# Designing a minibinder against a Wenzhouxiangella DUF721 protein

The target is a DUF721 domain-containing protein from Wenzhouxiangella.

Target sequence: MKQGAEKLPIDIVAGSNPLQRLVRAQRVFEALDAKIQPALSQAVRGRIRVACVDGETLVLAADSPVWASRARLEADHALEIARTVWPEALTKVRVIVATGSG

Starting binder sequence: DAYEELVGRLKDPYFAKNLRREILRTDSPDDLSDIIEFLRRAAEDLGVDIDIEVVGDDASVEERRQAALSMNAQFLRKLQ

Folding the sequences together gives this model.
Amino acid sequence: MKQGAEKLPIDIVAGSNPLQRLVRAQRVFEALDAKIQPALSQAVRGRIRVACVDGETLVLAADSPVWASRARLEADHALEIARTVWPEALTKVRVIVATGSG
Amino acid sequence: DAYEELVGRLKDPYFAKNLRREILRTDSPDDLSDIIEFLRRAAEDLGVDIDIEVVGDDASVEERRQAALSMNAQFLRKLQ
């Protein structure tokens, strides 16, 4: 264990390839969500969000089964928007129910 | 700042899954030590009582990996 002067928190992240990859992924997930929200109909906006990208699948989380059903009607549009932002291929979209997720 | 962005996501099970994936794919002892240090500092900043596994400078990649996995799982459990 290296126990000299403690690194600044930003230096821990900056010096680490896996942590840098996580930073980039989180920023892209948030950018995806920000791009998708205005494209959603007003009725579902804020009731679903980007949960993650898993492989080539965009995962959207909805607050309830009702909202998930409504979101599935708009999922292809959300995927089209995500494809303009995501740096790798996205070919599928999945809507899940994630009650209580923060 | 990048550090604060990651710390804010430690309660998110999708972030925890992604961090676990990075821990599992990384073969560099230094990268694993950086992840351990990130989690140790995050525990301090969040005031979360994580059992910090002490790994020596001569710890194997697998010992470091198991420590990082244990700490990541503890965050997910304790920040619910």

All structures and binding outcomes described here are computed, and none is measured.

## Helix 3 and the edges of the interface

The first step changes binder Asp57 to Met, in a loop with no lasting target contact. The substitution is predicted to be tolerated but is not kept. Met57 does not engage the target either, although the salt bridge from binder Lys17 to target Asp54 disappears.

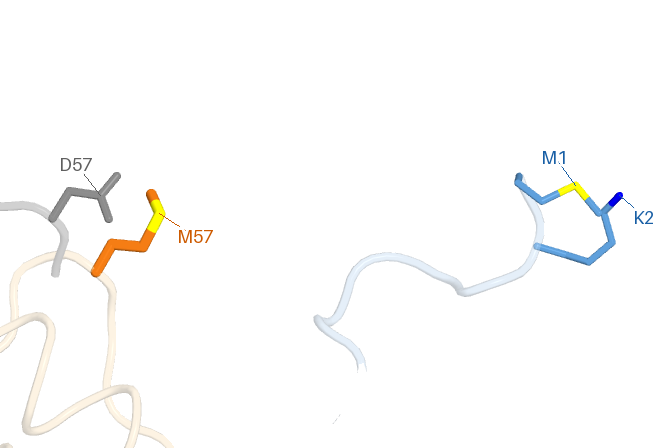
Binder Asp57 to Met with target Met1 and Lys2, showing the old side chain in gray, the new one in orange and target residues in blue. These views use one predicted model apiece and draw its polar contacts as dashes; the text counts only contacts that most of the models share.

Step 2 changes binder Ala2 to Leu, Thr26 to Trp, Asp34 to Ile and Phe38 to Leu. On the target, Ala2 touches Val23, Thr26 grazes Pro18 and Arg21, Asp34 pairs with Lys7 and touches Ser16, and Phe38 rests on Leu19. The set is predicted to weaken binding and is dropped. All the new side chains reach target Pro18 or Leu19, but the binder shifts, and its Tyr3 and Leu6 leave target Val13. The added nonpolar contact may not repay that loss.

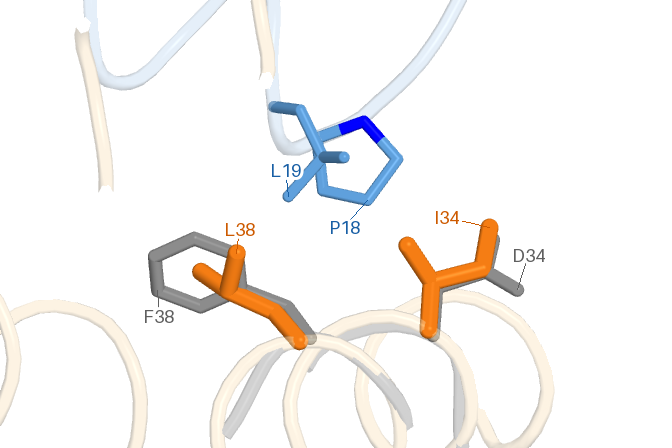
Binder Asp34 to Ile and Phe38 to Leu with target Pro18 and Leu19, the old binder superimposed on the new pose.

Next, the binder takes Asp34 to Asn, Arg40 to Ala and Asp57 to Asn. The first two original residues form salt bridges with target Lys7 and Glu6, respectively, while Asp57 has no partner. The variant scores level with the start, which stays in place. Asn34 hydrogen-bonds to target Lys7 and the Gly15 backbone, perhaps offsetting the lost charge pairs, while Ala40 and Asn57 sit free.

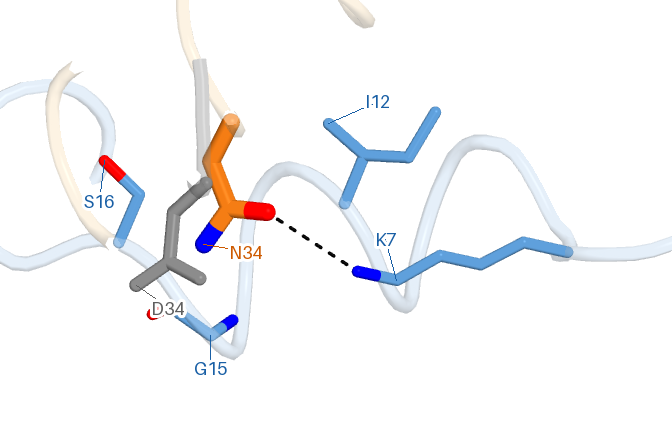
Binder Asp34 to Asn with target Lys7, Ile12, Gly15 and Ser16.

## Helix 2 and the patch around target Leu22

Step 4 changes binder Asn18 to Met, where the amide only brushes target Leu22 and Phe29. This is predicted to strengthen binding and is carried forward. Met18 settles against both residues, probably because a longer, flexible, nonpolar chain covers them without burying a polar group.

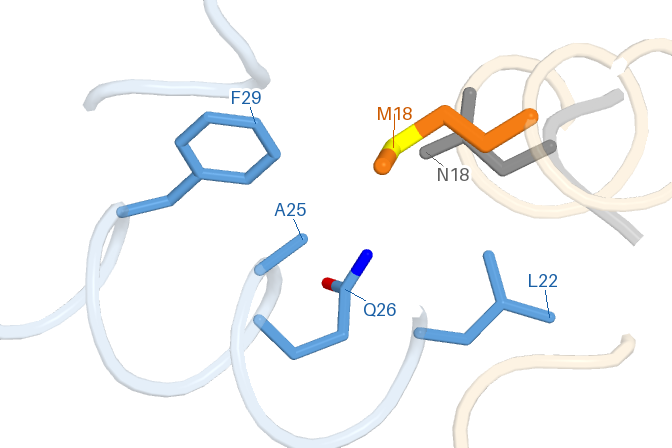
Binder Asn18 to Met with target Leu22, Ala25, Gln26 and Phe29.

Step 5 combines binder Phe15 to Leu, Glu22 to Gln and Phe38 to Tyr. Phe15 lies against target Leu22 and Gln26, Glu22 forms a salt bridge with target Arg21, and Phe38 covers target Leu19. The variant scores far below the best design so far and is discarded. Its placement is too uncertain to assign contacts, so lost charge and altered packing are both possible causes.

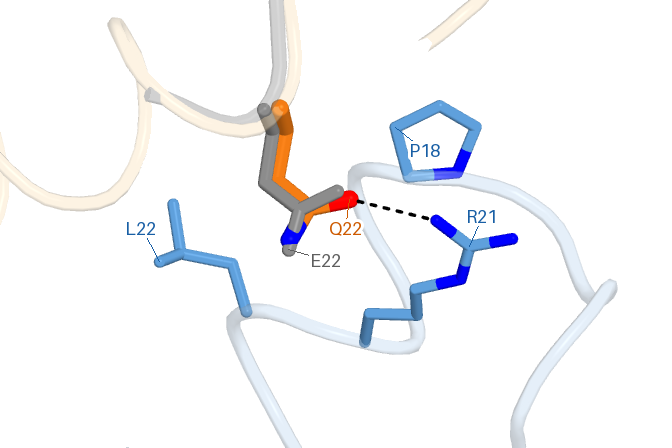
Binder Glu22 to Gln with target Pro18, Arg21 and Leu22.

Binder Glu22 to Val is then tried alone. Besides pairing with target Arg21, the glutamate lies along target Pro18 and Leu22. The substitution is predicted to impair binding severely and is rejected. No reliable pose emerges, but short, branched valine presumably lacks both the reach and the charge this site favors, and it also suits a helix less well.

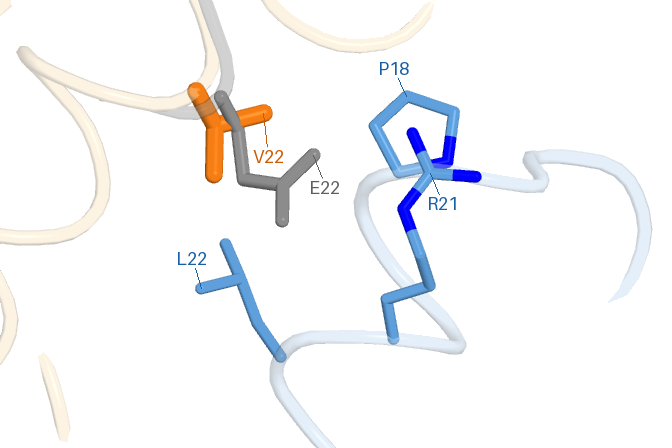
Binder Glu22 to Val, overlaid on the earlier pose, with target Pro18, Arg21 and Leu22.

Step 7 changes binder Asp1 to Gln, Met18 to Asn and Glu22 to Leu. Asp1 touches target Ile10, Met18 covers target Leu22 and Phe29, and Glu22 pairs with target Arg21. The combination is predicted to be highly damaging and is dropped. The binder cannot be placed with confidence, plausibly because the step both undoes the methionine gain and removes the glutamate's charge.

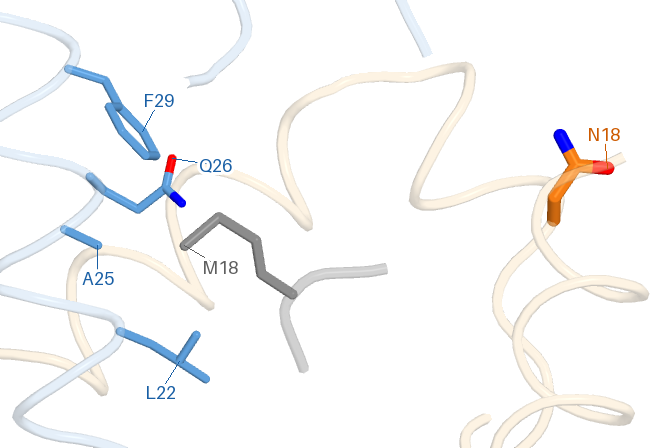
Binder Met18 to Asn, overlaid on the earlier pose, with target Leu22, Ala25, Gln26 and Phe29.

In step 8 the binder takes Glu5 to Lys, Phe15 to Tyr, Arg25 to Lys and Leu79 to Tyr. Glu5 pairs with target Arg27, Phe15 touches target Leu22 and Gln26, Arg25 sits near the like-charged target Arg21, and Leu79 is outside the interface. Predicted binding weakens, and the set is not kept. Lys5 pairs with target Glu30 instead, while Tyr15 moves to target Phe29 and hydrogen-bonds to the Ala51 backbone. Binder Arg9 and Lys17 lose their salt bridges, which may explain the decline along with reduced cover of target Leu22.

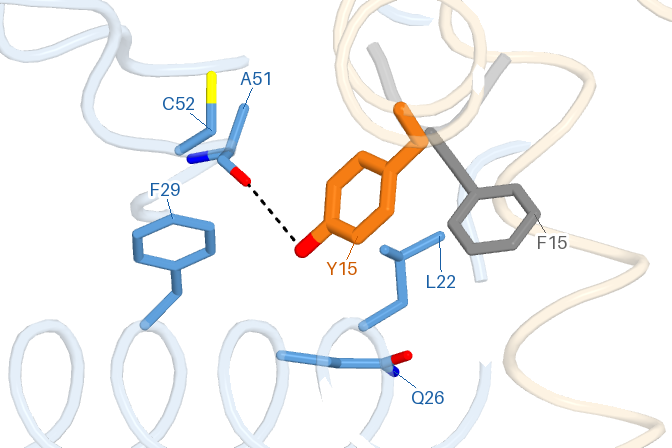
Binder Phe15 to Tyr with target Leu22, Gln26, Phe29, Ala51 and Cys52.

Step 9 changes binder Leu6 to Arg, Met18 to Phe and Asp31 to Phe. Leu6 nestles among target Val13, Leu19, Leu22 and Val23, Met18 covers target Leu22 and Phe29, and Asp31 touches target Pro18. The set is predicted to destabilize the complex greatly and is discarded. There is no dependable pose. A charge in the nonpolar site of Leu6 is a likely cause, though either new ring could contribute.

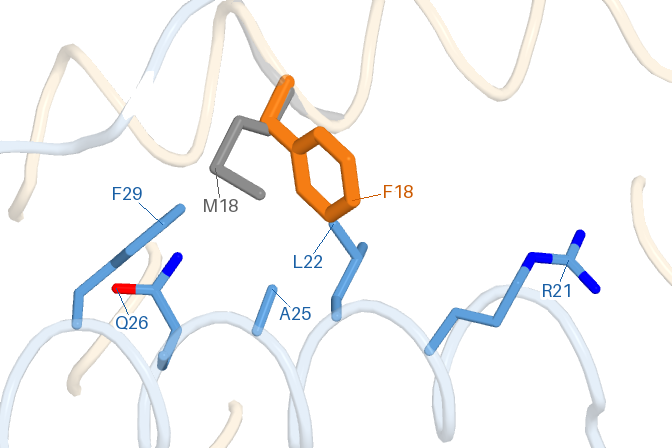
Binder Met18 to Phe, overlaid on the earlier pose, with target Arg21, Leu22, Ala25, Gln26 and Phe29.

## Helix 1 and the flanking contacts

Step 10 changes binder Lys11 to Arg, in a loop that skims target Gly100, Ser101 and Gly102. Predicted binding is essentially unchanged, and the substitution is not adopted here. Arg11 keeps the positive charge and finds no stable partner.

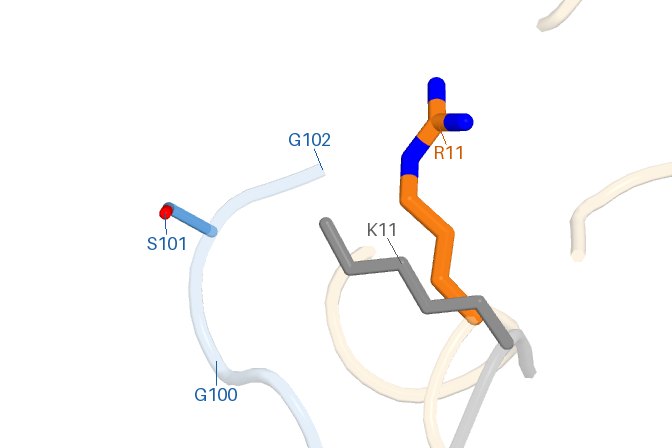
Binder Lys11 to Arg with target Gly100, Ser101 and Gly102.

Step 11 joins binder Lys11 to Arg with Arg21 to Pro and Arg41 to Tyr. Lys11 skims the target's tail, the binder's Arg21 pairs with target Asp54, and Arg41 touches target Pro9 and hydrogen-bonds to the Lys7 backbone. The variant scores below the best design so far and is dropped. Tyr41 keeps those contacts and adds target Ile12. Suspicion falls on Pro21, which loses the salt bridge and may distort helix 2.

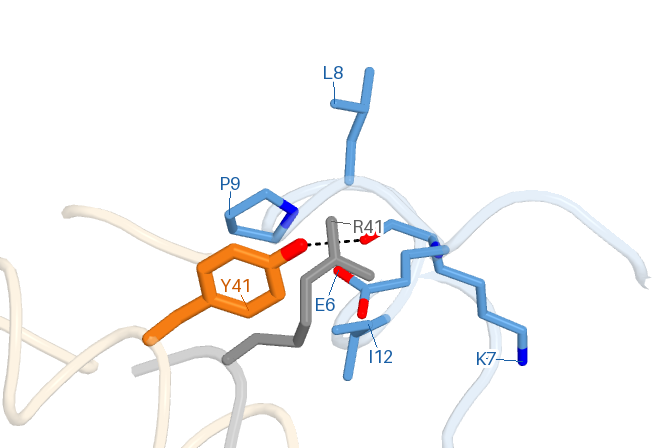
Binder Arg41 to Tyr with target Glu6, Lys7, Leu8, Pro9 and Ile12.

Binder Leu6 to Tyr follows, at the position surrounded by target Val13, Leu19, Leu22 and Val23. This lone substitution is predicted to be severely damaging and is rejected. No trustworthy pose results, but the site is probably too snug and nonpolar for a large ring bearing a hydroxyl.

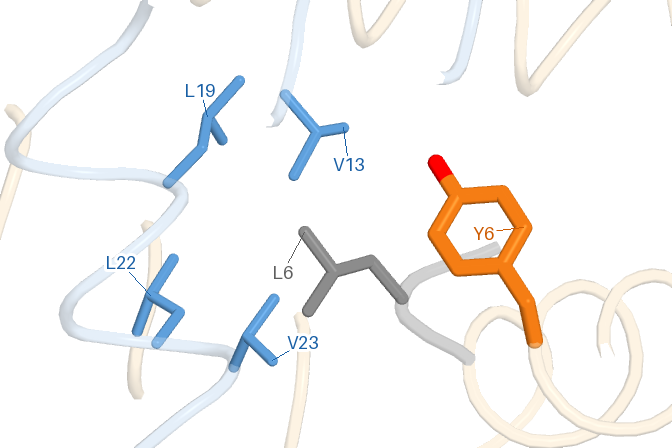
Binder Leu6 to Tyr, overlaid on the earlier pose, with target Val13, Leu19, Leu22 and Val23.

Step 13 changes binder Arg9 to Lys, Lys11 to Arg, Asp30 to Lys and Arg41 to Tyr. Arg9 pairs with target Glu30 and Arg41 meets target Lys7 and Pro9, while Lys11 and Asp30 make little or no contact. Together they are predicted to improve binding, and all four are carried forward. Lys9 lies against target Gln26, Lys30 hydrogen-bonds to the target Gly15 backbone despite the nearby positive Lys7, and Tyr41 again adds target Ile12. The extra contacts may explain the gain, though none is isolated. The result also points further toward proline as the problem in step 11.

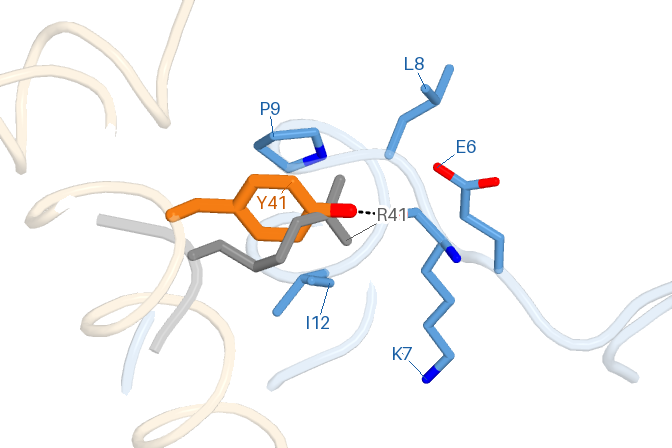
Binder Arg41 to Tyr beside target Glu6, Lys7, Leu8, Pro9 and Ile12.

Step 14 changes binder Tyr14 to Ala, Pro29 to Leu and Gln80 to Asn. Only Tyr14 has steady contacts, touching target Cys52, Val59 and Ile96 and hydrogen-bonding to Arg94. The variant scores above the best design so far and replaces it. Ala14 sits against target Ala51 and Cys52, Leu29 remains free, Asn80 grazes target Thr99 and Gly100, and binder Tyr41 gains a hydrogen bond to target Glu6. A small residue may fit the target strand more easily, or replacing proline may benefit helix 3, but the contacts do not settle it.

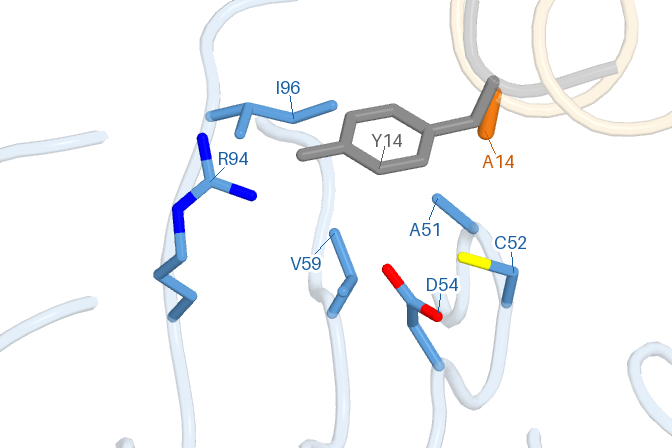
Binder Tyr14 to Ala with target Ala51, Cys52, Asp54, Val59, Arg94 and Ile96.

## Chain ends, outer surface and the patch around target Pro18

Step 15 changes binder Asp1 to Ser, where the aspartate rests on target Ile10. It is predicted to be neutral and is not kept. Ser1 only brushes Ile10, suggesting that this terminal contact matters little.

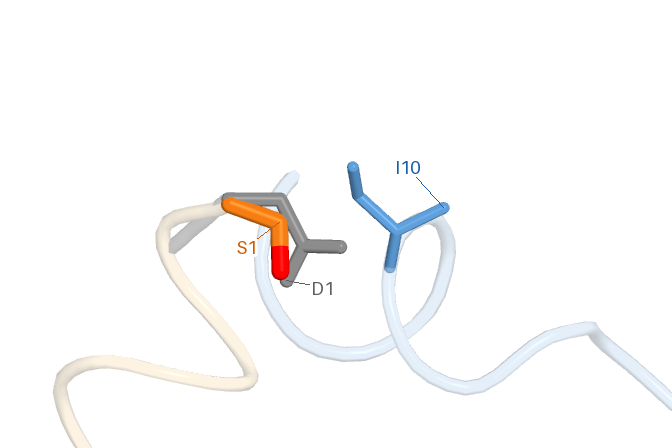
Binder Asp1 to Ser with target Ile10.

Binder Asp1 to Ser returns alongside Asp12 to Ser and Leu76 to Phe. Of the old residues, only Asp1 holds a contact, with target Ile10. The set is predicted to be tolerated without gain and is left out. Ser1 retains that contact here, and the other two positions remain unengaged, which likely explains the indifference.

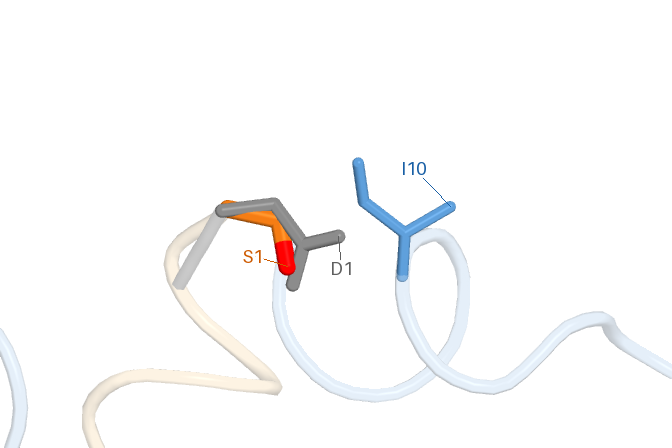
Binder Asp1 to Ser beside target Ile10.

Step 17 changes binder Ser33 to Asp, at a helix 3 position without a target partner. It scores about level with the best design so far, which is retained. The added charge finds nothing on the target to pair with.

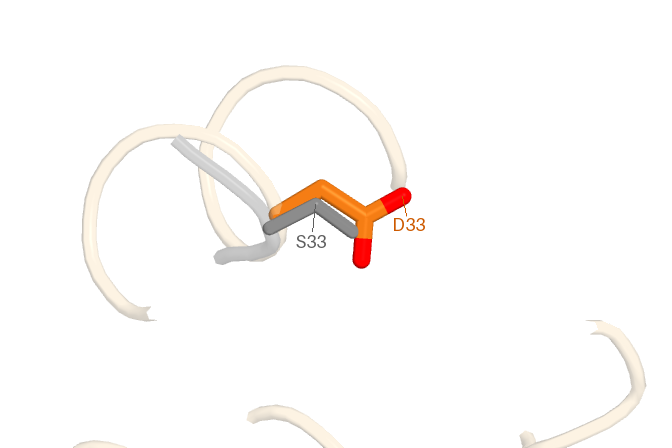
Binder Ser33 to Asp, with no target residue near enough to draw.

Step 18 changes binder Glu4 to Leu, at a helix 1 position clear of the target. Predicted binding holds steady, and the substitution is not adopted. Leu4 also stays clear, and binder Asp1 releases target Ile10 at no apparent cost.

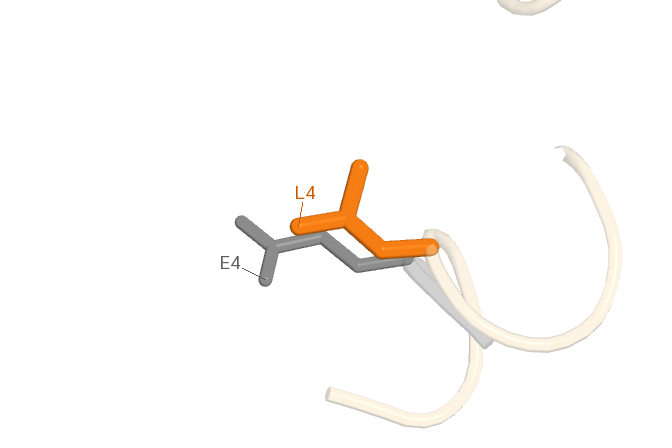
Binder Glu4 to Leu, with no target residue within drawing range.

Step 19 changes binder Glu22 to Gln, Ile35 to Val, Phe38 to Leu and Asn80 to Asp. Glu22 pairs with target Arg21, Ile35 covers target Pro18 and Leu19, Phe38 shares Leu19, and Asn80 grazes the target's tail. The set is predicted to weaken binding sharply and is discarded. New contacts cannot be assigned reliably, but neutralizing the glutamate while shrinking two nonpolar side chains plausibly undermines the center of the interface.

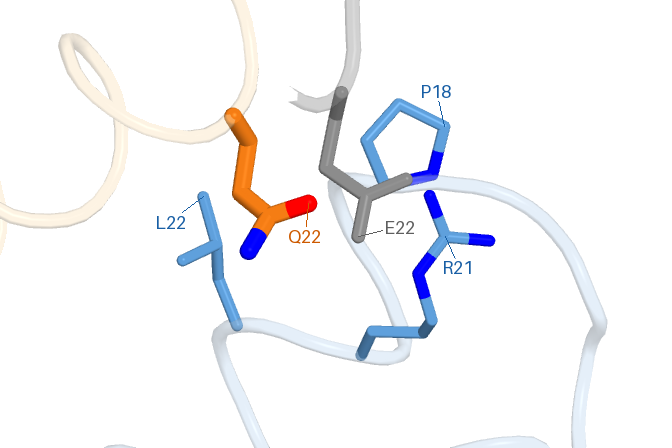
Binder Glu22 to Gln beside target Pro18, Arg21 and Leu22.

## The whole interface

The best design overall comes from step 14 and scores far above the start, with a confidently predicted interface. It carries Arg9 to Lys, Lys11 to Arg, Tyr14 to Ala, Asn18 to Met, Pro29 to Leu, Asp30 to Lys, Arg41 to Tyr and Gln80 to Asn.

Final binder sequence: DAYEELVGKLRDPAFAKMLRREILRTDSLKDLSDIIEFLRYAAEDLGVDIDIEVVGDDASVEERRQAALSMNAQFLRKLN

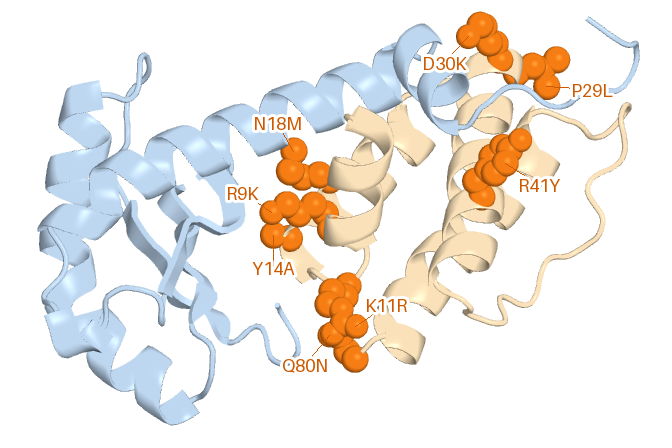
The final complex, with the target in pale blue, the binder in pale orange and side chains that differ from the start as orange spheres.

The predictions favor nonpolar cover of target Pro18, Leu19, Leu22, Val23 and Phe29, supplied by binder Leu6, Phe15, Met18, Leu19, Ile35 and Phe38. Single substitutions give the clearest support for leucine at binder position 6, methionine at 18 and glutamate at 22, opposite target Arg21. Around this center, binder Glu5 and Lys9 pair with target Arg27 and Glu30, and binder Lys17 and Arg21 with target Asp54. Binder Ala14, Lys30 and Tyr41 are also favored, though only as parts of combinations.

The predictions argue against bulky polar or charged residues at binder position 6, against losing the acid at 22 and, less firmly, against proline within helix 2. The substitutions tried at peripheral binder positions 1, 4, 12, 33, 57 and 76 bring no predicted advantage.